# Side-chain swaps in a minibinder against a Vibrionaceae DUF4760 protein

The target was a DUF4760 domain-containing protein from Vibrionaceae.

Target sequence: MDISSALIALLSASFGATFTFWGQRKLLEQRVSLEFQVKQSERLEETRKLELGKLEEKIEEAHVIASELGWEFSLTVLNIDWEANMSLSEYDIKYKALLDKCSRLQVLVDLYVPHLSEDVNKISGNMNMYWGNFRNVLSRTHQGVKPNEMGSVFDSAVKYSRLIPEQAYSLKYELSEFYRTKASRNEC

Starting minibinder: MTNEQKARKHRRFFDRLVERARHNGEDPEEALEEAAEMNIDNLDNPELIAAIRELRDEVRREL

All structures and changes in binding described here were computational predictions, and none was confirmed by measurement.

## 1. Arg16 to Val and Asp41 to Tyr

Swapping Arg16 to Val in the binder's first helix and Asp41 to Tyr in a loop was predicted to be damaging. Arg16 had formed a salt bridge with target Asp155 and hydrogen-bonded to the backbone of target Pro147, while Asp41 had paired with target Arg162. The new complex could not be modelled reliably, and neither swap could be blamed alone. The starting design was retained.

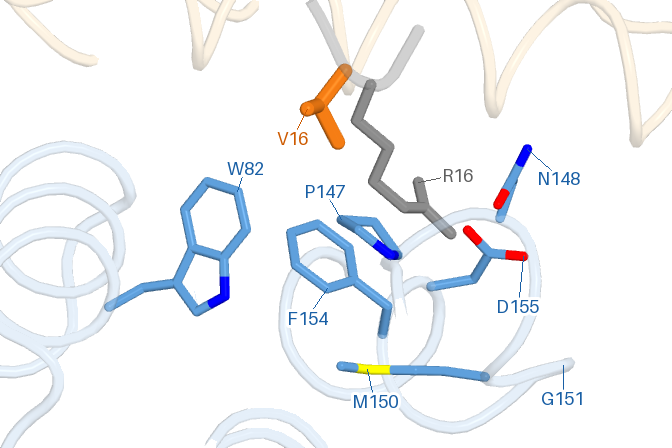
Arg16 to Val, with the old side chain gray, the new one orange and target residues, including Pro147, Phe154 and Asp155, blue. Dashes in these pictures mark polar contacts in a single prediction; some don't hold up in repeat predictions, and the text doesn't count them.

## 2. Arg12 to Ala and Asn42 to His

The design combining Arg12 to Ala and Asn42 to His came out behind the start in the prediction. From the first helix, Arg12 had engaged target Trp82, Glu83, Asn85 and Pro147, while loop residue Asn42 had rested on target Pro165. Alanine cannot reproduce arginine's reach or charge, a plausible cost, but two swaps and no dependable structure left the cause open.

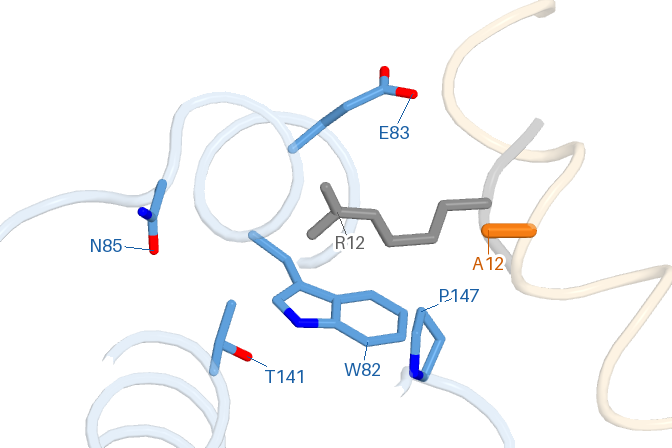
Arg12 to Ala beside target Trp82, Glu83, Asn85 and Pro147.

## 3. Asn39 to Ala

Asn39 to Ala, in the second helix, was predicted to be highly advantageous. Asparagine had lain against target Leu75 and hydrogen-bonded to target Asn79, whereas alanine only grazed target Leu75 and Thr76. The hydrogen bond may not have repaid the cost of burying an amide beside leucine, and alanine also favors helices. This became the best design so far.

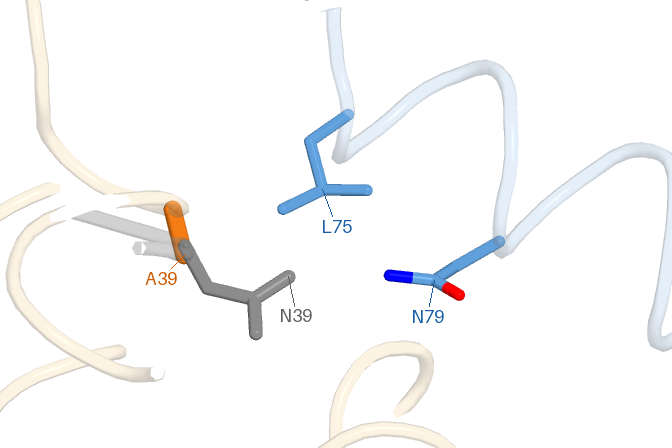
Asn39 to Ala beside target Leu75 and Asn79.

## 4. Asp41 to Phe

With Asp41 to Phe, the design was expected to be a weaker binder than the best so far. The salt bridge to target Arg162 gave way to a ring lying against target Glu166, and binder Asn42 shifted its contacts from that glutamate toward target Pro165 and Tyr169. A bulky aromatic group probably suited this charged patch poorly.

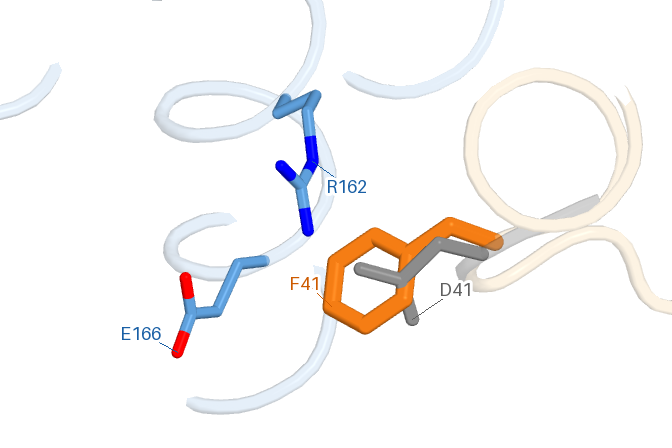
Asp41 to Phe near target Arg162 and Glu166.

## 5. Lys9 to Ala

Lys9 to Ala, in the first helix, came out far ahead in the prediction. Alanine still touched target Asn79 and Ile80 but gave up lysine's salt bridge to target Glu83. Binder Arg12 took up that glutamate, and binder Lys6 gained contact with target Ile80, suggesting that the long lysine had crowded its positive neighbors. The swap joined Ala39 in the best design so far.

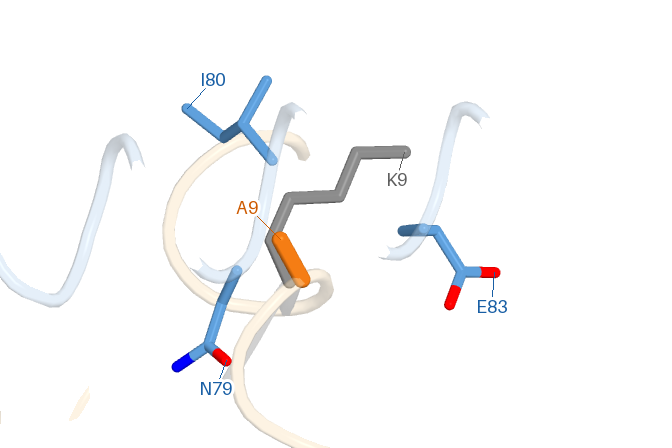
Lys9 to Ala beside target Asn79, Ile80 and Glu83.

## 6. Arg12 to Ile and Asn42 to Phe

Together, Arg12 to Ile and Asn42 to Phe were predicted to be damaging. Isoleucine preserved contact with target Trp82 and Pro147 but could not pair with target Glu83. Phe42 additionally reached target Tyr169, and binder Leu43 settled against target Trp71. The extra nonpolar contact may have been a poor trade for the salt bridge, although the two swaps' effects were not separated.

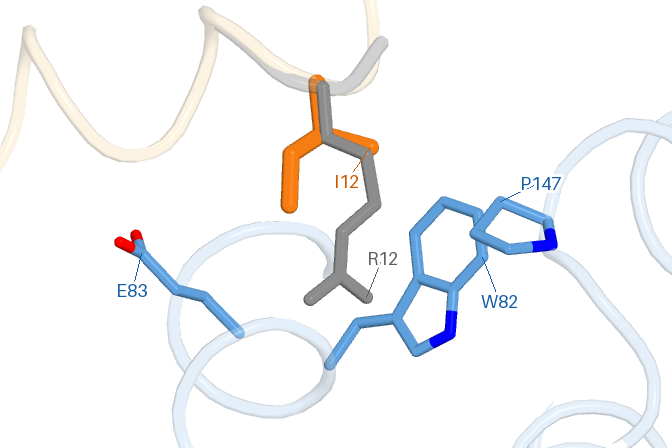
Arg12 to Ile with target Trp82, Glu83 and Pro147.

## 7. Arg12 to Ile and Phe13 to Leu

Pairing Arg12 to Ile with Phe13 to Leu left the design far behind the best so far in the prediction. The bridge to target Glu83 was again missing. Phe13 had spanned target Leu75, Asn79, Phe154 and Val158, of which the smaller leucine reached only Leu75 and Phe154. The steeper fall than in design 6 suggested that the ring filled this largely hydrophobic patch better, though Phe13 was never swapped alone.

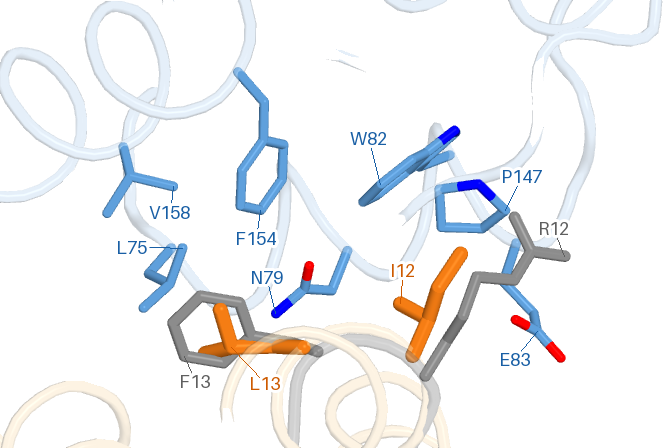
Arg12 to Ile and Phe13 to Leu among target Leu75, Trp82, Glu83, Phe154 and Val158.

## 8. Arg16 to Val and Leu17 to Met

Arg16 to Val and Leu17 to Met, both in the first helix, were expected to give a stronger binder. Valine lost arginine's polar bonds to target Asp155 and Pro147 but nestled against target Pro147, Asn148 and Phe154. Met17 brushed target Phe154, where Leu17 had made no lasting contact. Compact nonpolar packing may have outweighed the lost bonds, though neither swap could take sole credit. Both were carried into the best design so far.

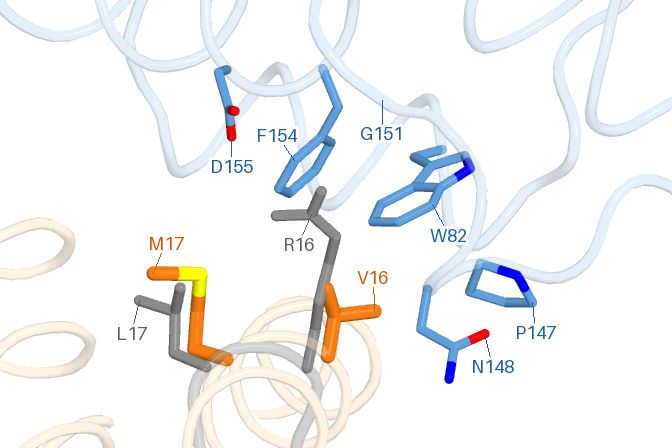
Arg16 to Val and Leu17 to Met near target Pro147, Asn148, Phe154 and Asp155.

## 9. Ala9 to Glu and Arg20 to Tyr

The prediction placed the design with Ala9 to Glu and Arg20 to Tyr behind the best so far. Glu9 brought a negative charge close to target Glu83, while Tyr20, further along the first helix, exchanged a salt bridge with target Asp155 for contact with target Asn148. Repulsion, the lost charge pair or both could have been responsible.

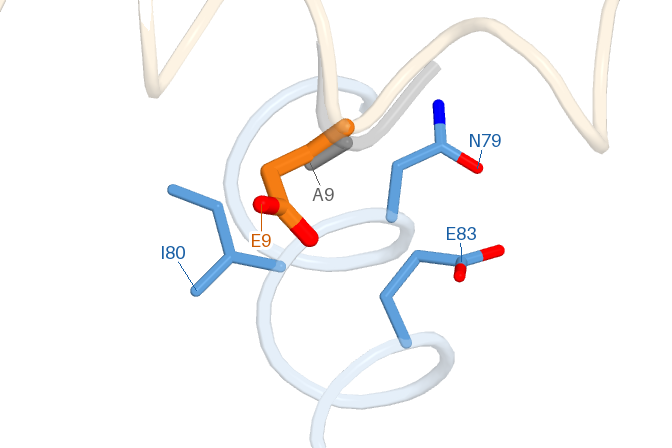
Ala9 to Glu beside target Asn79, Ile80 and Glu83.

## 10. Arg12 to Glu

Arg12 to Glu was predicted to be severely damaging. Arginine had paired with target Glu83 and hydrogen-bonded to target Asn85 and the backbone of target Trp82. No trustworthy bound arrangement emerged for the new design, but reversing the charge would presumably have broken this network and turned attraction into repulsion.

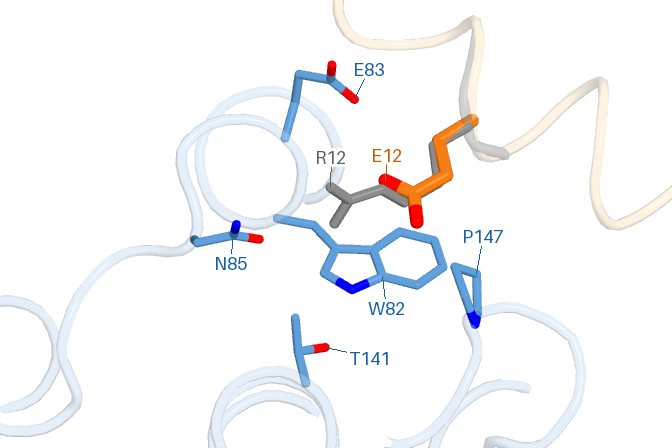
Arg12 to Glu, overlaid on the earlier design's pose, with target Trp82, Glu83 and Asn85.

## 11. His10 to Asn

His10 to Asn, in the first helix, was predicted to be tolerated. Histidine had rested on target Thr76 and hydrogen-bonded to it. Asparagine kept that bond and added one to target Asn79, while binder Arg12 lost its bond to target Asn85. Either polar side chain apparently served, and His10 stayed.

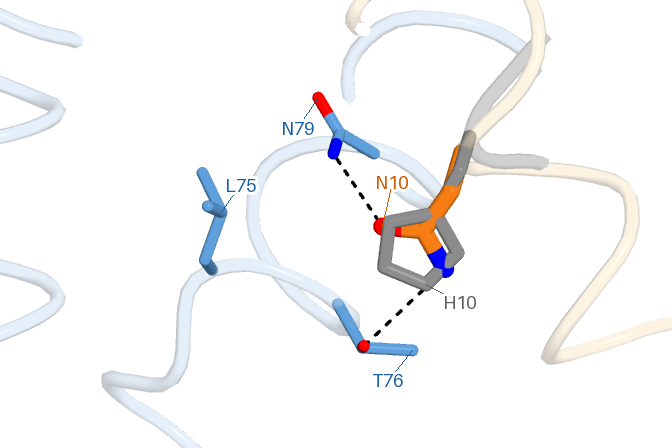
His10 to Asn near target Leu75, Thr76 and Asn79.

## 12. Met38 to Ile

With Met38 to Ile in the second helix, the design came out about level in the prediction. Both side chains leaned on target Arg162, whose long aliphatic stem can accommodate nonpolar partners of different shapes. The swap was not kept.

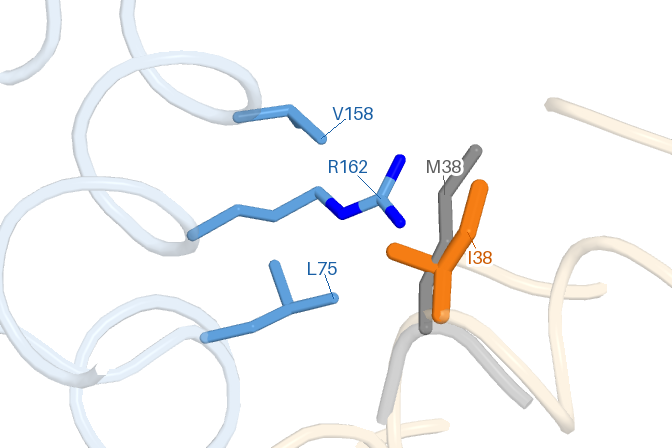
Met38 to Ile with target Leu75, Val158 and Arg162.

## 13. Leu43 to His

The loop swap Leu43 to His was expected to leave binding much the same. Leucine had only skimmed target Trp71 and Thr76, whereas histidine lay against the first and hydrogen-bonded to the second. Binder Leu48, in the third helix, lost its own contact with that tryptophan, perhaps cancelling the gain. Leu43 remained.

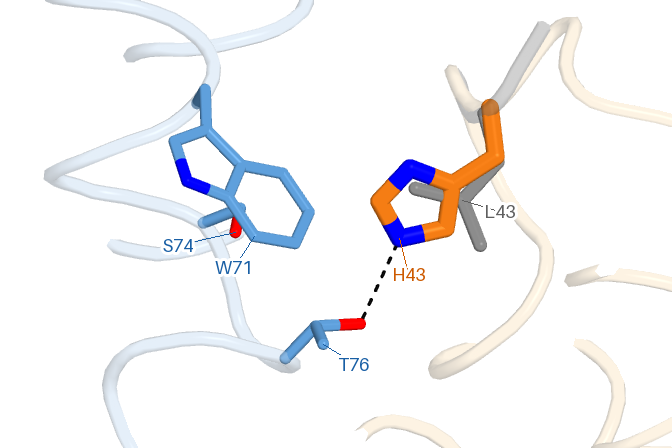
Leu43 to His beside target Trp71, Ser74 and Thr76.

## 14. Asn42 to His

On its own, Asn42 to His was predicted to be tolerated. Histidine retained the contacts with target Pro165 and Glu166 and extended to target Tyr169, without evident benefit, so it was not adopted. This pointed to Arg12 to Ala as the likelier liability in design 2, although the surrounding sequence had since changed.

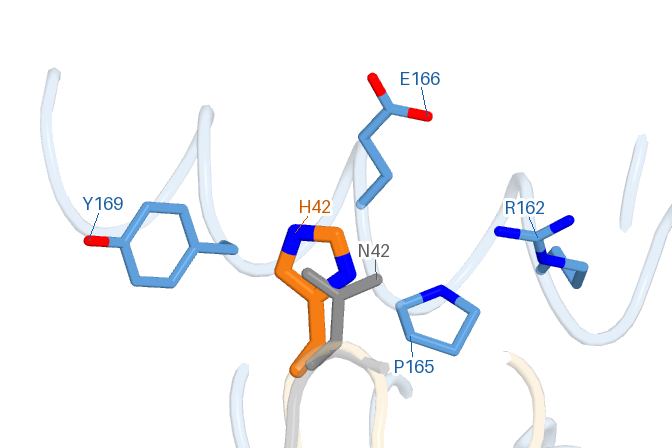
Asn42 to His near target Pro165, Glu166 and Tyr169.

## 15. Asp41 to Ser

Asp41 to Ser finished roughly even with the best design so far in the prediction and was not carried forward. Serine gave up the salt bridge to target Arg162 and found no stable partner. That bridge evidently contributed little, as is common when water competes for both charges.

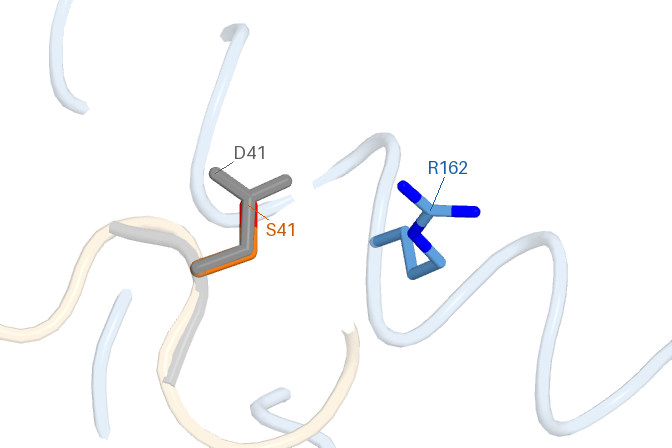
Asp41 to Ser beside target Arg162.

## 16. Arg12 to Tyr

Arg12 to Tyr was expected to yield a weaker binder. Tyrosine still lay against target Trp82 but lacked arginine's hydrogen bond to that backbone and its contacts with target Glu83, Asn85 and Pro147. Aromatic packing seemed an inadequate substitute for a positive group able to donate hydrogen bonds in several directions.

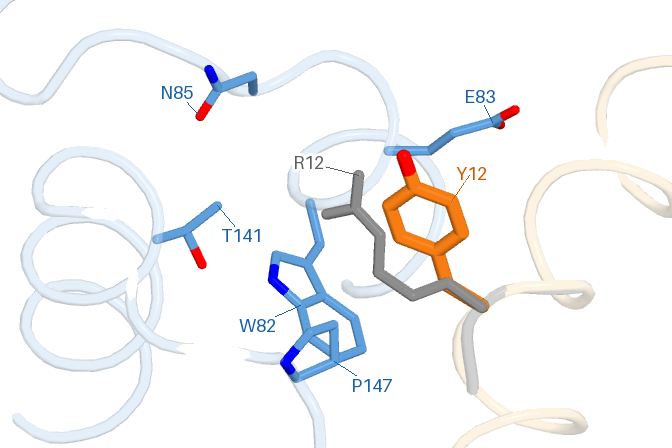
Arg12 to Tyr among target Trp82, Glu83, Asn85 and Pro147.

## 17. Lys6 to Arg and Glu19 to Asp

The first-helix swaps Lys6 to Arg and Glu19 to Asp were predicted to be tolerated as a pair. Arginine touched target Trp71 and Ile80 just as lysine had, while the shorter aspartate scarcely reached target Asn148, on which glutamate had rested. Conserved charges and similar packing probably explained the tie. Neither swap was kept.

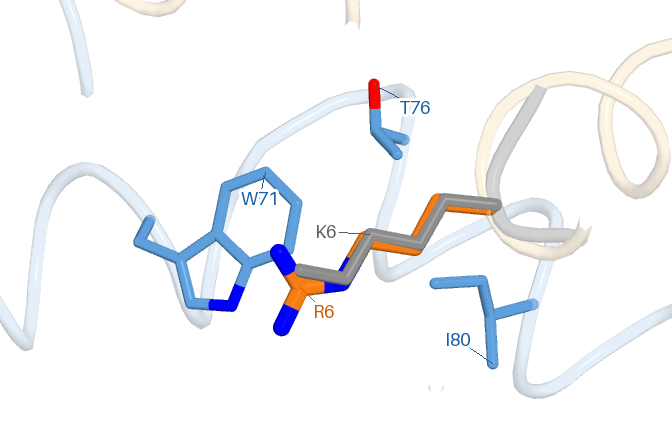
Lys6 to Arg near target Trp71, Thr76 and Ile80.

## 18. Asp41 to Val

Asp41 to Val came out about level in the prediction, and Asp41 stayed. Like serine, valine lost the bridge to target Arg162 and made no persistent contact. The setback with phenylalanine here, and possibly that with tyrosine in design 1, therefore seemed to reflect aromatic bulk more than lost charge.

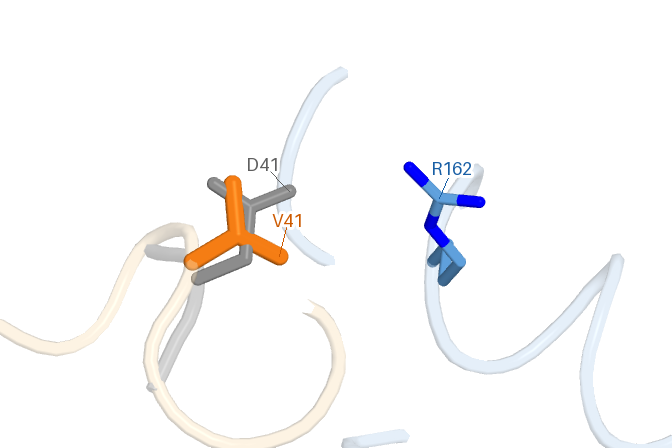
Asp41 to Val beside target Arg162.

## The best design and what the target favored

Design 8 was the best overall and was expected to be a far stronger binder than the start. It carried Lys9 to Ala, Arg16 to Val, Leu17 to Met and Asn39 to Ala.

Final sequence: MTNEQKARAHRRFFDVMVERARHNGEDPEEALEEAAEMAIDNLDNPELIAAIRELRDEVRREL

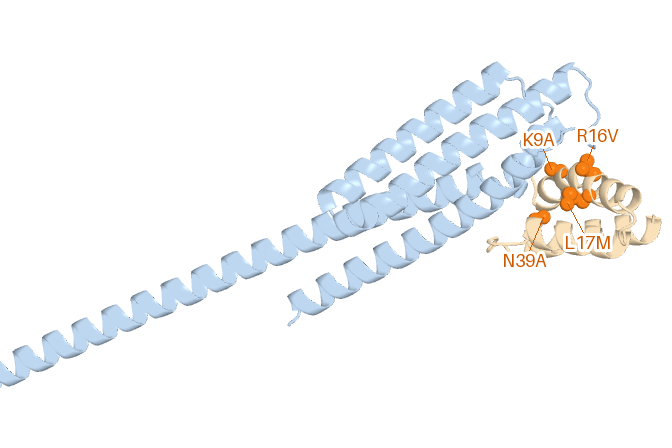
The final complex, with the target pale blue, the binder pale orange and side chains that differ from the start as orange spheres.

The predictions favored an interface carried by the binder's first helix. Arginine at position 12 tied together target Trp82, Glu83, Asn85 and Pro147, and every design that replaced it fell behind. Beside it, a phenylalanine at 13 appeared to suit target Leu75, Phe154 and Val158. The largest predicted gains came from small side chains, alanine at binder positions 9 and 39, even though each removed a polar bond. Nonpolar Val16 and Met17 were favored as a pair near target Phe154.

Elsewhere on the binder, position 10 accepted either histidine or asparagine as a hydrogen-bond partner for target Thr76, position 38 accepted another nonpolar residue, and positions 42 and 43 accepted histidine. Position 41 needed no charge. The predictions argued against an aromatic ring at 41 and especially against an acid at 12. On the less certain evidence of paired swaps, they also argued against shrinking Phe13 and against placing an acid at 9 while giving up Arg20.